# Edits to a minibinder against Immunity protein 50

The site on Immunity protein 50 of a polymorphic toxin system posed a mixed chemical problem: an exposed strand offered backbone hydrogen bonds, while greasy side chains lay among histidines and charged residues. A partner had to cover the nonpolar surface without stranding polar groups.

Target sequence, possibly a single domain of the protein: MTVPNDWPELRELYGADPLPDLDTCDFFHVHVDERGTSVTFALETSRLPAHPKPQWTEAAYNTLRFWIEFSGVADLRVAGLLADAERAVRIEGGGDGGGTADRLKVSVTGETRSIAFSAAASRVTQTRVHLKGSI

Starting binder, 91 residues: SFRFSEEAIERVMERLERKGVALPDSEVRLIASAAAAYAERVLATDDPKEQLRIFNEYLRRNGYYILDASEDYAKSVVYALKLFKEELERQ

Co-folded model of the target and the binder:
């Protein structure tokens, strides 16, 4: 499913095309910074953007990586030992979602593994291209 | 307390880019900090498992941790650490 927030950094890359469906992206990692109360999803997709950055024209790549930073994180809960191969990513709220709160409610849920938290905001902080298999 | 120069970090970033390894600048700097903090251990090992233990130990001591790391993430960290090991050997 498409994400609820408008992430201009991804929109510029994809233009009129749908943004990558987070359920179909692979996790590169999830980074938790306890001091800054932030959680960052690093995600990758083989569904390459139609409008790559000019800096990428001479690069060899087959993968787009993007980092979604969630700030003002509270109520972080992690259950299960290892990530599931299939999982649903949900991001709800943020004022436009019709919910009862302004906070984002974020979850990554598989059969045995879950990550859940609330956040004040989200933004895409980095996009980079990657050559999967180069190392 | 050792720290890599900006020039050394930039060399590593360029090598990562040429190899097609996509790590954000903040992550490369975090790996650099770990390599500097544990320079003797980094110089003493070529074992990827020990290299990952060094990085994870640095993260834990500094209030960071990684969940759901892919195999590609682990490989990228190891590759970057090896490049910082080479920078240590230039000292």
């Amino acid at each position: 499913m498409t994400v609820p927030n408008d992430w201009p950094e991804l929109r510029e890359l994809y233009g009129a095309d749908p943004l990558p469906d987070l359920d179909t992206c692979d996790f590169f990692h999830v980074h938790v910074d306890e001091r800054g109360t932030s959680v960052t999803f690093a995600l990758e997709t083989s569904r390459l953007p139609a409008h790559p950055k000019p800096q990428w024209t001479e690069a060899a790549y087959n993968t787009l990586r993007f980092w979604i930073e969630f700030s003002g994180v509270a109520d972080l809960r992690v259950a299960g030992l290892l990530a599931d191969a299939e999982r649903a990513v949900r991001i709800e709220g943020g004022g436009d979602g019709g919910g009862t709160a302004d906070r984002l409610k974020v979850s990554v849920t598989g059969e045995t593994r879950s990550i859940a938290f609330s956040a004040a905001a989200s933004r895409v902080t980095q996009t980079r291209v990657h050559l999967k298999g180069s190392i | 307390s050792f720290r890599f120069s900006e020039e050394a970090i930039e060399r590593v970033m360029e090598r990562l880019e040429r190899k097609g390894v996509a790590l954000p600048d903040s992550e490369v700097r975090l790996i650099a900090s770990a390599a500097a903090a544990y320079a003797e251990r980094v110089l003493a090992t070529d074992d990827p498992k020990e290299q990952l233990r060094i990085f994870n130990e640095y993260l834990r001591r500094n209030g960071y941790y990684i969940l759901d790391a892919s195999e590609d993430y682990a490989k990228s960290v190891v590759y970057a650490l090896k490049l910082f090991k080479e920078e240590l050997e230039r000292q």

All structures and binding outcomes were computed, not measured. Each round edited the best design so far, called the reference, and edit positions are the binder's.

## Round 1: Asp68→Pro

With Asp68→Pro, predicted binding fell sharply. Loop residue Asp68 had rested on target Ala83 and formed a salt bridge with target Arg113, whereas proline only grazed the surface. Lost charge pairing and a stiffer backbone may both have contributed.

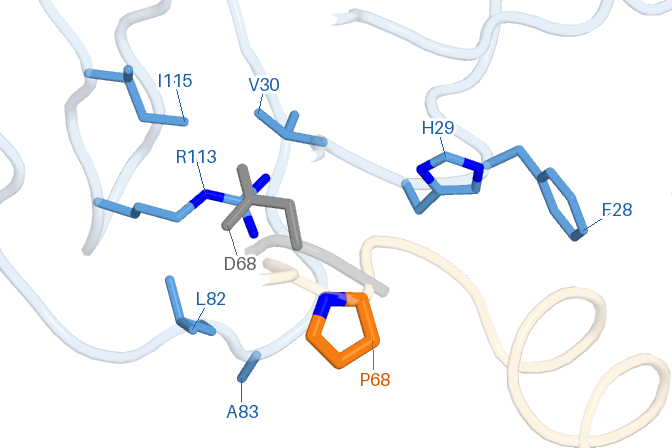
Asp68→Pro near target Ala83 and Arg113, with the old side chain gray, the new one orange and target residues blue. Only one of the repeated predictions is pictured each time, with dashes for its possible hydrogen bonds; a bond that most other predictions lack is treated as absent in the text.

## Round 2: Tyr73→Leu

For the Tyr73→Leu variant, modelled binding deteriorated. In helix 5, tyrosine had lain against target Phe28 and His29. Leucine reached only Phe28, suggesting that it was too small to cover both rings.

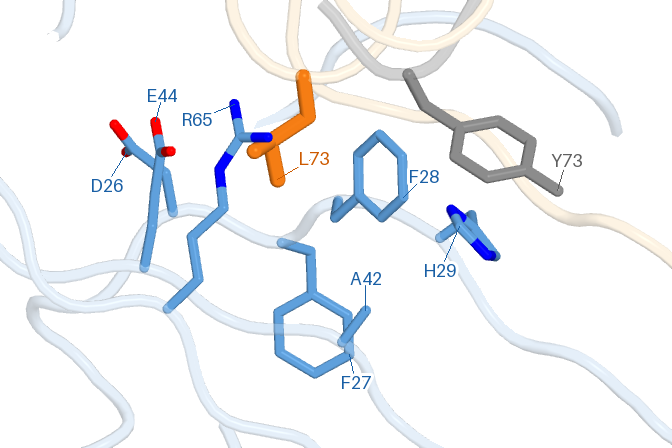
Tyr73→Leu near target Phe28 and His29.

## Round 3: Gly20→Asp

The Gly20→Asp variant was predicted to bind better and became the reference. Loop residue Gly20 had bonded to target His130 and Leu131 through its backbone alone. Aspartate kept the backbone bond to His130 and used its side chain to hydrogen-bond with His130 and the Leu131 backbone. This probably outweighed the contacts that binder Lys19 lost with target Ser134 and Ile135.

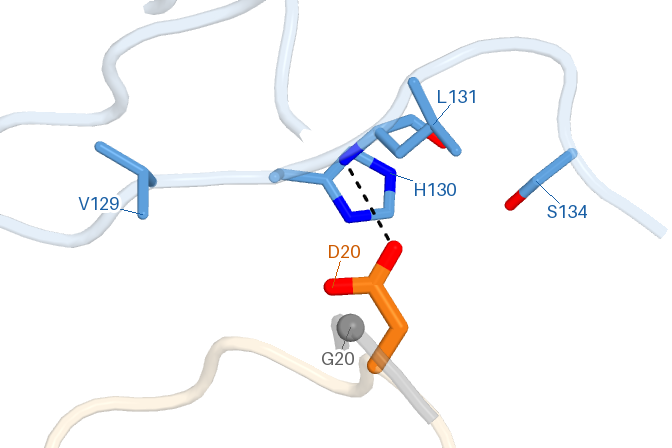
Gly20→Asp near target His130, Leu131 and Ser134.

## Round 4: Asn62→Glu/Gly63→Leu

Asn62→Glu/Gly63→Leu was classed as strongly affinity-reducing in the prediction, which yielded no reliable complex. Asn62, in helix 4, had only brushed target Arg35, while loop residue Gly63 had paired its backbone with target Glu34. Leucine may have disturbed that pairing, but the edits were not separated.

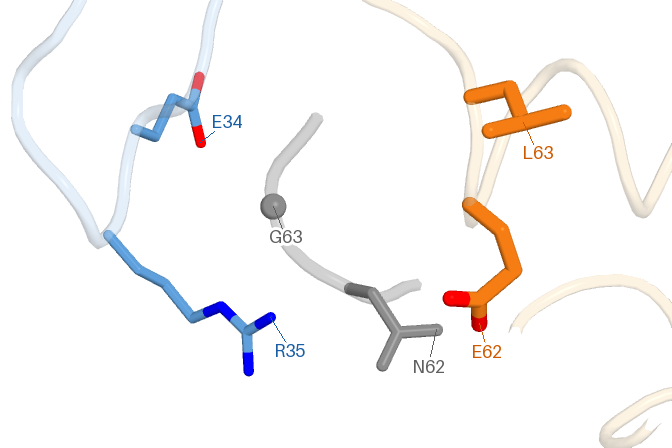
Asn62→Glu/Gly63→Leu laid onto the earlier design's pose, near target Glu34 and Arg35.

## Round 5: Leu67→His

Leu67→His left predicted affinity far below the reference. Leu67, on the binder's strand, had packed against target Val30, Val32 and Val78. Histidine kept the backbone bond to Val30 but lost Val32, and binder Asp68 lost target Ala83 and a salt bridge to Arg87. The polar imidazole probably suited this greasy patch poorly.

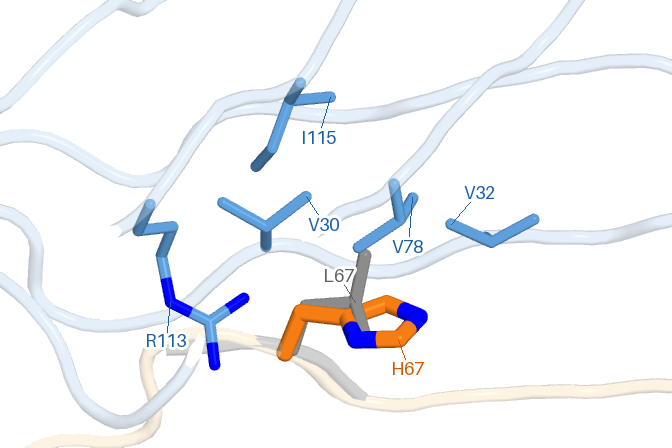
Leu67→His near target Val30, Val32 and Val78.

## Round 6: Ala22→Glu/Ala69→Ser

With Ala22→Glu/Ala69→Ser, expected binding dropped steeply, and the binder could not be placed with confidence. Of these loop residues, Ala22 had touched target Arg128 and bonded to Arg65 through its backbone, while Ala69 had skimmed target Phe28 and His29. Nearby arginines might have favored glutamate, but neither edit could be judged alone.

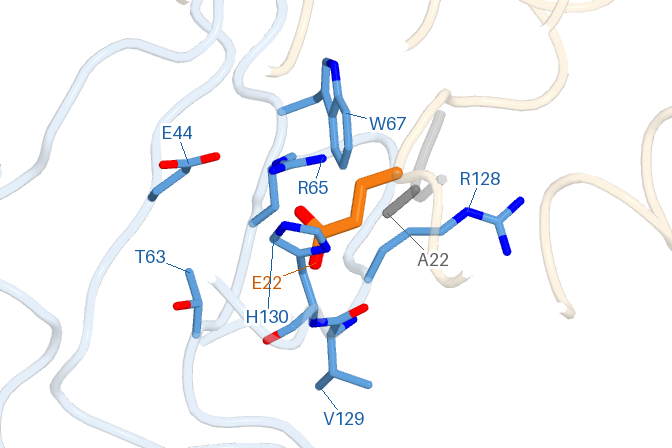
Ala22→Glu laid onto the earlier design's pose, near target Arg65, Arg128 and His130.

## Round 7: Leu67→Tyr

For Leu67→Tyr, computed binding persisted about unchanged, and leucine stayed. Tyrosine gave up packing on target Val30 but kept the backbone bond and the contacts with Val32 and Val78. The patch thus seemed to accept a ring with more nonpolar surface than histidine.

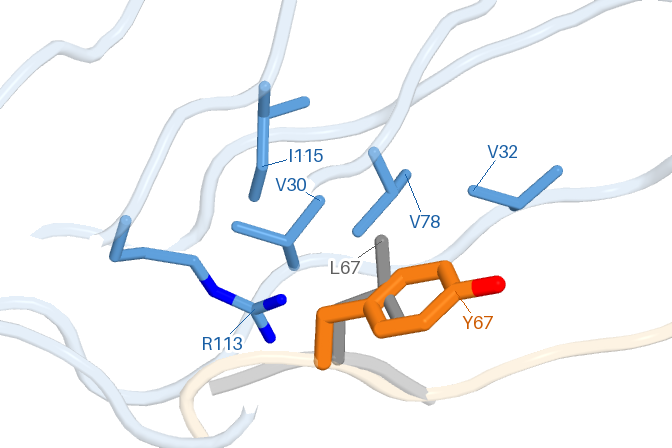
Leu67→Tyr near target Val30, Val32 and Val78.

## Round 8: Tyr73→Trp

The Tyr73→Trp variant was modelled to bind about as well as the reference and was not adopted. Unlike leucine, tryptophan covered both target Phe28 and His29, as tyrosine had. New contacts from binder Glu27 and Ile66 to His29 brought no clear gain.

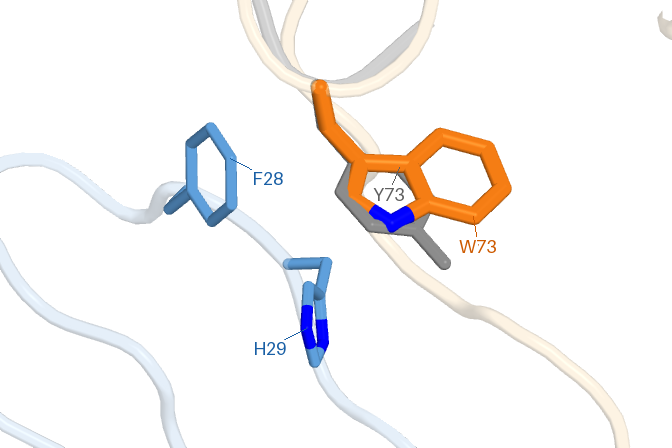
Tyr73→Trp near target Phe28 and His29.

## Round 9: Ser70→Asp

Ser70→Asp was predicted to be severely affinity-reducing, leaving no trustworthy binding arrangement. Loop residue Ser70 had packed on target Phe28 and hydrogen-bonded to its backbone through both main chain and hydroxyl. A larger carboxylate, normally unable to donate a hydrogen bond, probably could not substitute.

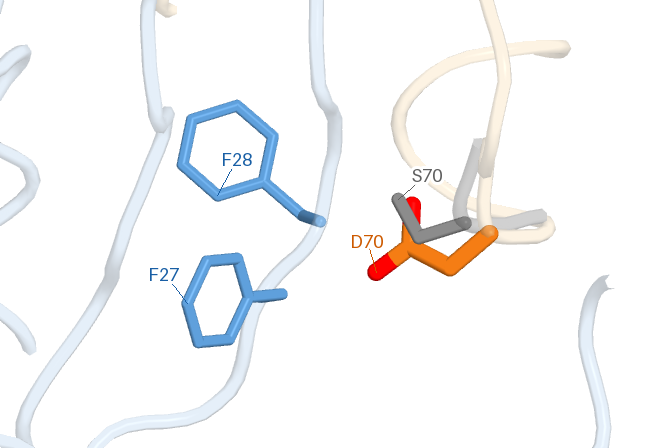
Ser70→Asp near target Phe27 and Phe28.

## Round 10: Glu27→Arg/Ile66→Val

Glu27→Arg/Ile66→Val improved predicted affinity and was carried forward. In helix 2, arginine kept glutamate's hydrogen bond to target His31 and also packed against it. On the strand, Ile66 had leaned on His31, whereas valine only grazed target His29, Val30 and His31. Valine may have made room for arginine, but this round could not apportion the credit.

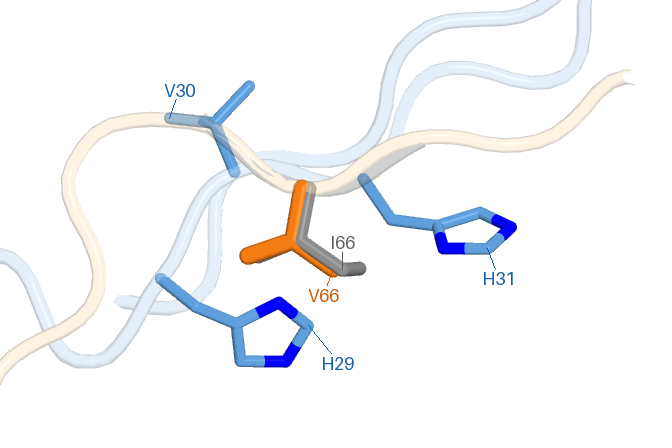
Ile66→Val near target His29, Val30 and His31.

## Round 11: Leu67→Ile/Tyr73→Ile

With Leu67→Ile/Tyr73→Ile, modelled binding went down sharply and no dependable complex emerged. Leu67 had contacted target Val30, Val32 and Ile115, and Tyr73 had covered target Phe28 and His29. Branching near the backbone at 67 or loss of the ring at 73 could each have been responsible.

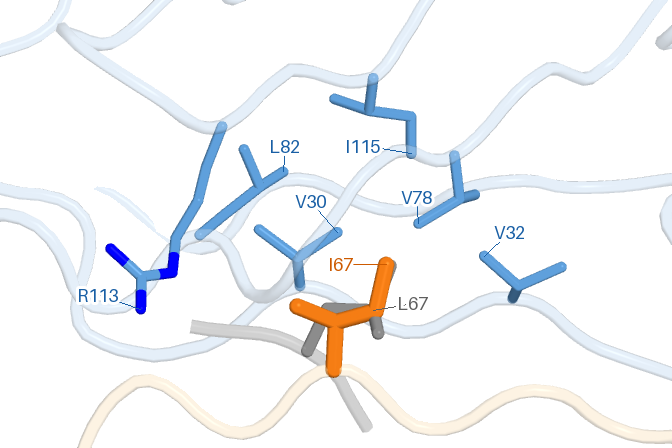
Leu67→Ile near target Val30, Val32 and Ile115.

## Round 12: Val66→Ile

For Val66→Ile, predicted binding deteriorated greatly, with no convincing placement on the target. Valine had made only glancing contact with target His29, Val30 and His31. Isoleucine had been tolerated alongside binder Glu27, so its extra carbon may have competed with Arg27 for space at His31.

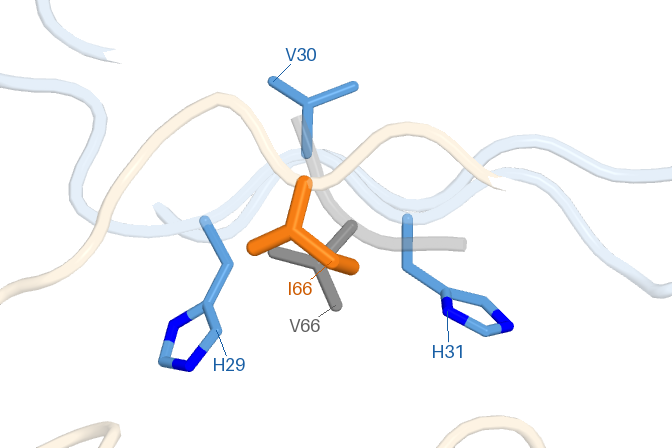
Val66→Ile near target His29, Val30 and His31.

## Round 13: Glu17→Ser

The Glu17→Ser variant was expected to bind much like the reference, which was kept. Neither side chain at this helix 1 position touched the target consistently.

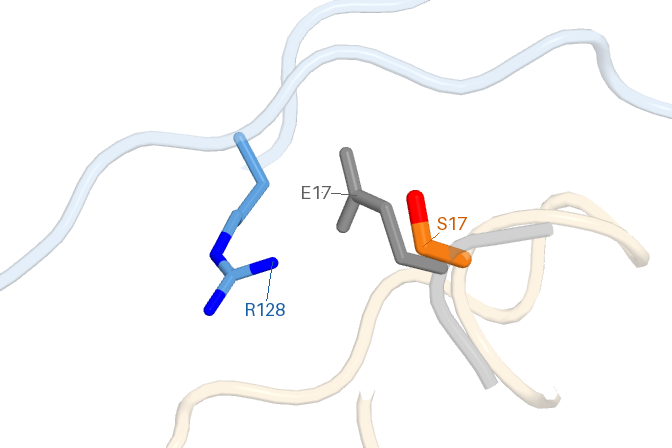
Glu17→Ser, shown with target Arg128.

## Round 14: Tyr73→Phe

Tyr73→Phe was computed to be strongly affinity-reducing, and the binder's position became uncertain. Only the hydroxyl was removed, and tyrosine's packing on target Phe28 and His29 did not explain so large a loss. Since tryptophan was tolerated in an earlier reference, a large ring bearing a polar group may matter.

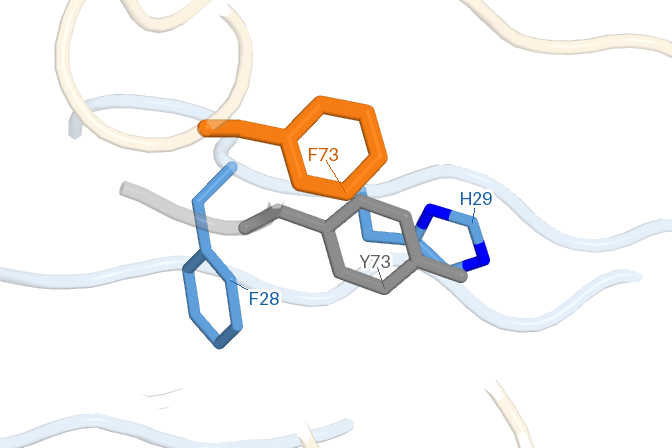
Tyr73→Phe near target Phe28 and His29.

## Round 15: Val66→Ala/Tyr79→Phe

Val66→Ala/Tyr79→Phe greatly diminished predicted affinity. Alanine lost valine's slight touch on target His31, while phenylalanine, in helix 5, still packed on target Ile135. Elsewhere, binder Asp20 lost its side-chain bond to target His130, although binder Asp25 gained a salt bridge with target Arg128. Neither edit could be blamed individually.

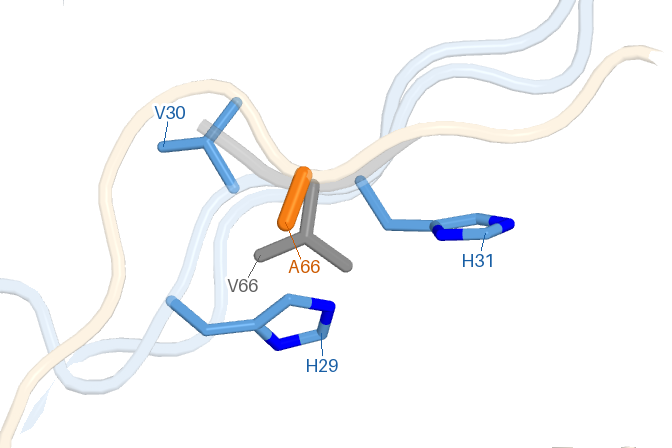
Val66→Ala near target His29, Val30 and His31.

## Round 16: Tyr64→Phe

With Tyr64→Phe, expected binding fell steeply. At this strand position, both rings packed on target His31 and Asp33, so the contacts left the loss unexplained. The hydroxyl may have suited these polar surroundings.

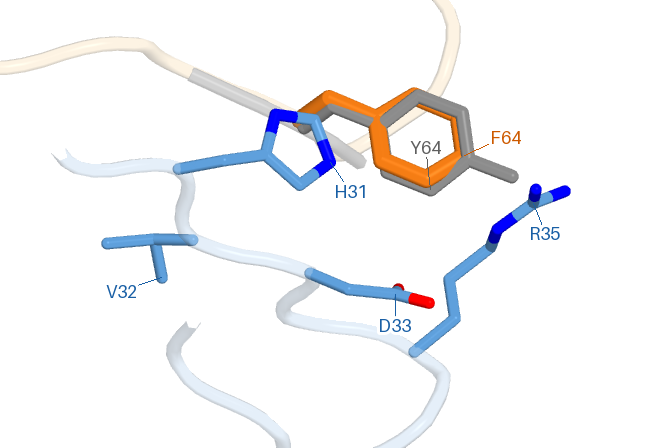
Tyr64→Phe near target His31 and Asp33.

## Round 17: Gly63→Tyr

For Gly63→Tyr, modelled binding worsened markedly, and no credible complex formed. Glycine's backbone bond to target Glu34 may have required a tight approach, or a loop conformation, that bulky residues disfavor. That would also fit the earlier variant containing Leu63.

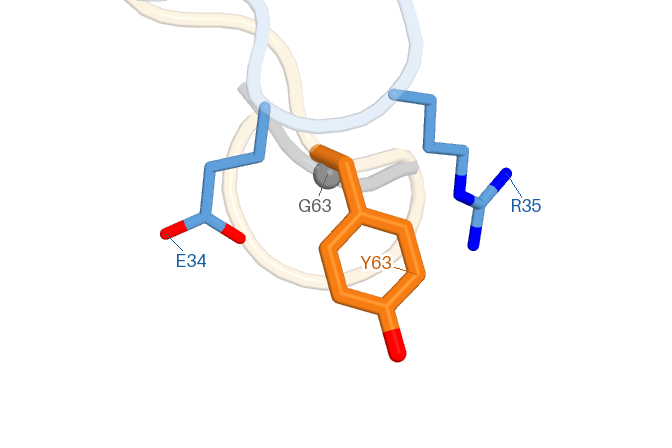
Gly63→Tyr laid onto the earlier design's pose, near target Glu34 and Arg35.

## Round 18: Pro24→Ser

The Pro24→Ser variant was predicted to bind better and became the reference. Proline had packed on target Trp67 and Gln126, and serine kept only Trp67. However, binder Asp25 gained hydrogen bonds to Gln126 and binder Ala22 packed on target Arg128, though binder Leu23 lost its backbone bond to Arg128. A more flexible loop may have let these neighbors settle.

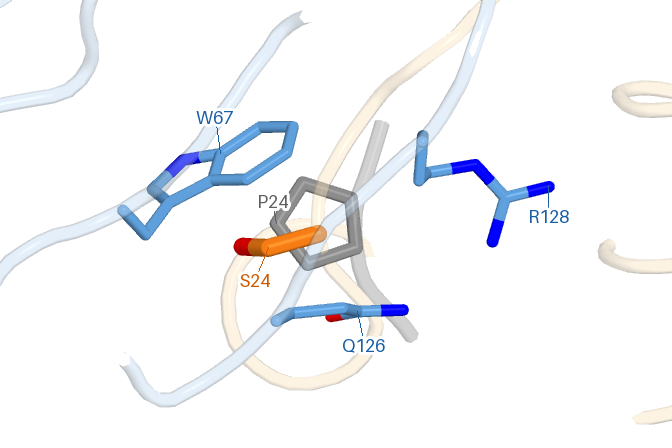
Pro24→Ser near target Trp67, Gln126 and Arg128.

## The resulting design and the target's preferences

The best design carried Gly20→Asp/Pro24→Ser/Glu27→Arg/Ile66→Val. It was predicted to bind far better than the start, with a confidently modelled interface.

Final binder: SFRFSEEAIERVMERLERKDVALSDSRVRLIASAAAAYAERVLATDDPKEQLRIFNEYLRRNGYYVLDASEDYAKSVVYALKLFKEELERQ

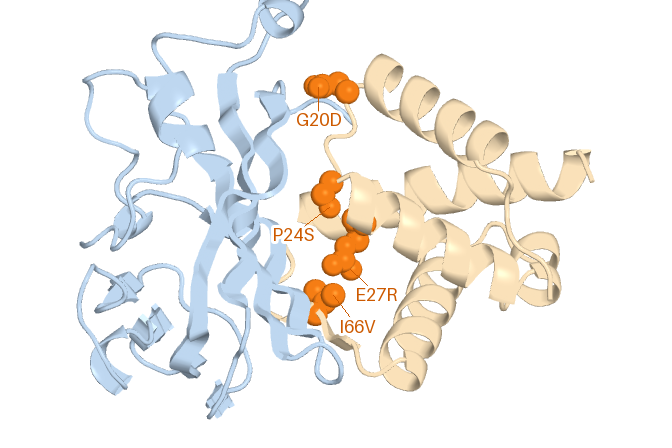
The final complex, with the target pale blue, the binder pale orange and side chains that differ from the start as orange spheres.

The predictions favored a binder whose Gly63, Tyr65, Leu67 and Ser70 paired their backbones with target Glu34, Val32, Val30 and Phe28. Along this stretch, they preferred glycine at 63, tyrosine at 64, leucine or tyrosine at 67 against the target's valines, aspartate at 68 near target Arg113, and a small hydroxyl at 70. Binder position 73 did best with tyrosine or tryptophan across target Phe28 and His29.

Around that core, the models favored binder Asp20 bonding to target His130, and binder Ser24 beside an Asp25 that engaged target Gln126 and Arg128. At target His31, they favored binder Arg27 together with Val66.

The predictions argued against bulk at binder position 63, histidine at 67, proline at 68, aspartate at 70, leucine at 73 and isoleucine at 66 alongside Arg27. They also disfavored removing the hydroxyl from binder Tyr64 or Tyr73, however conservative that edit looked.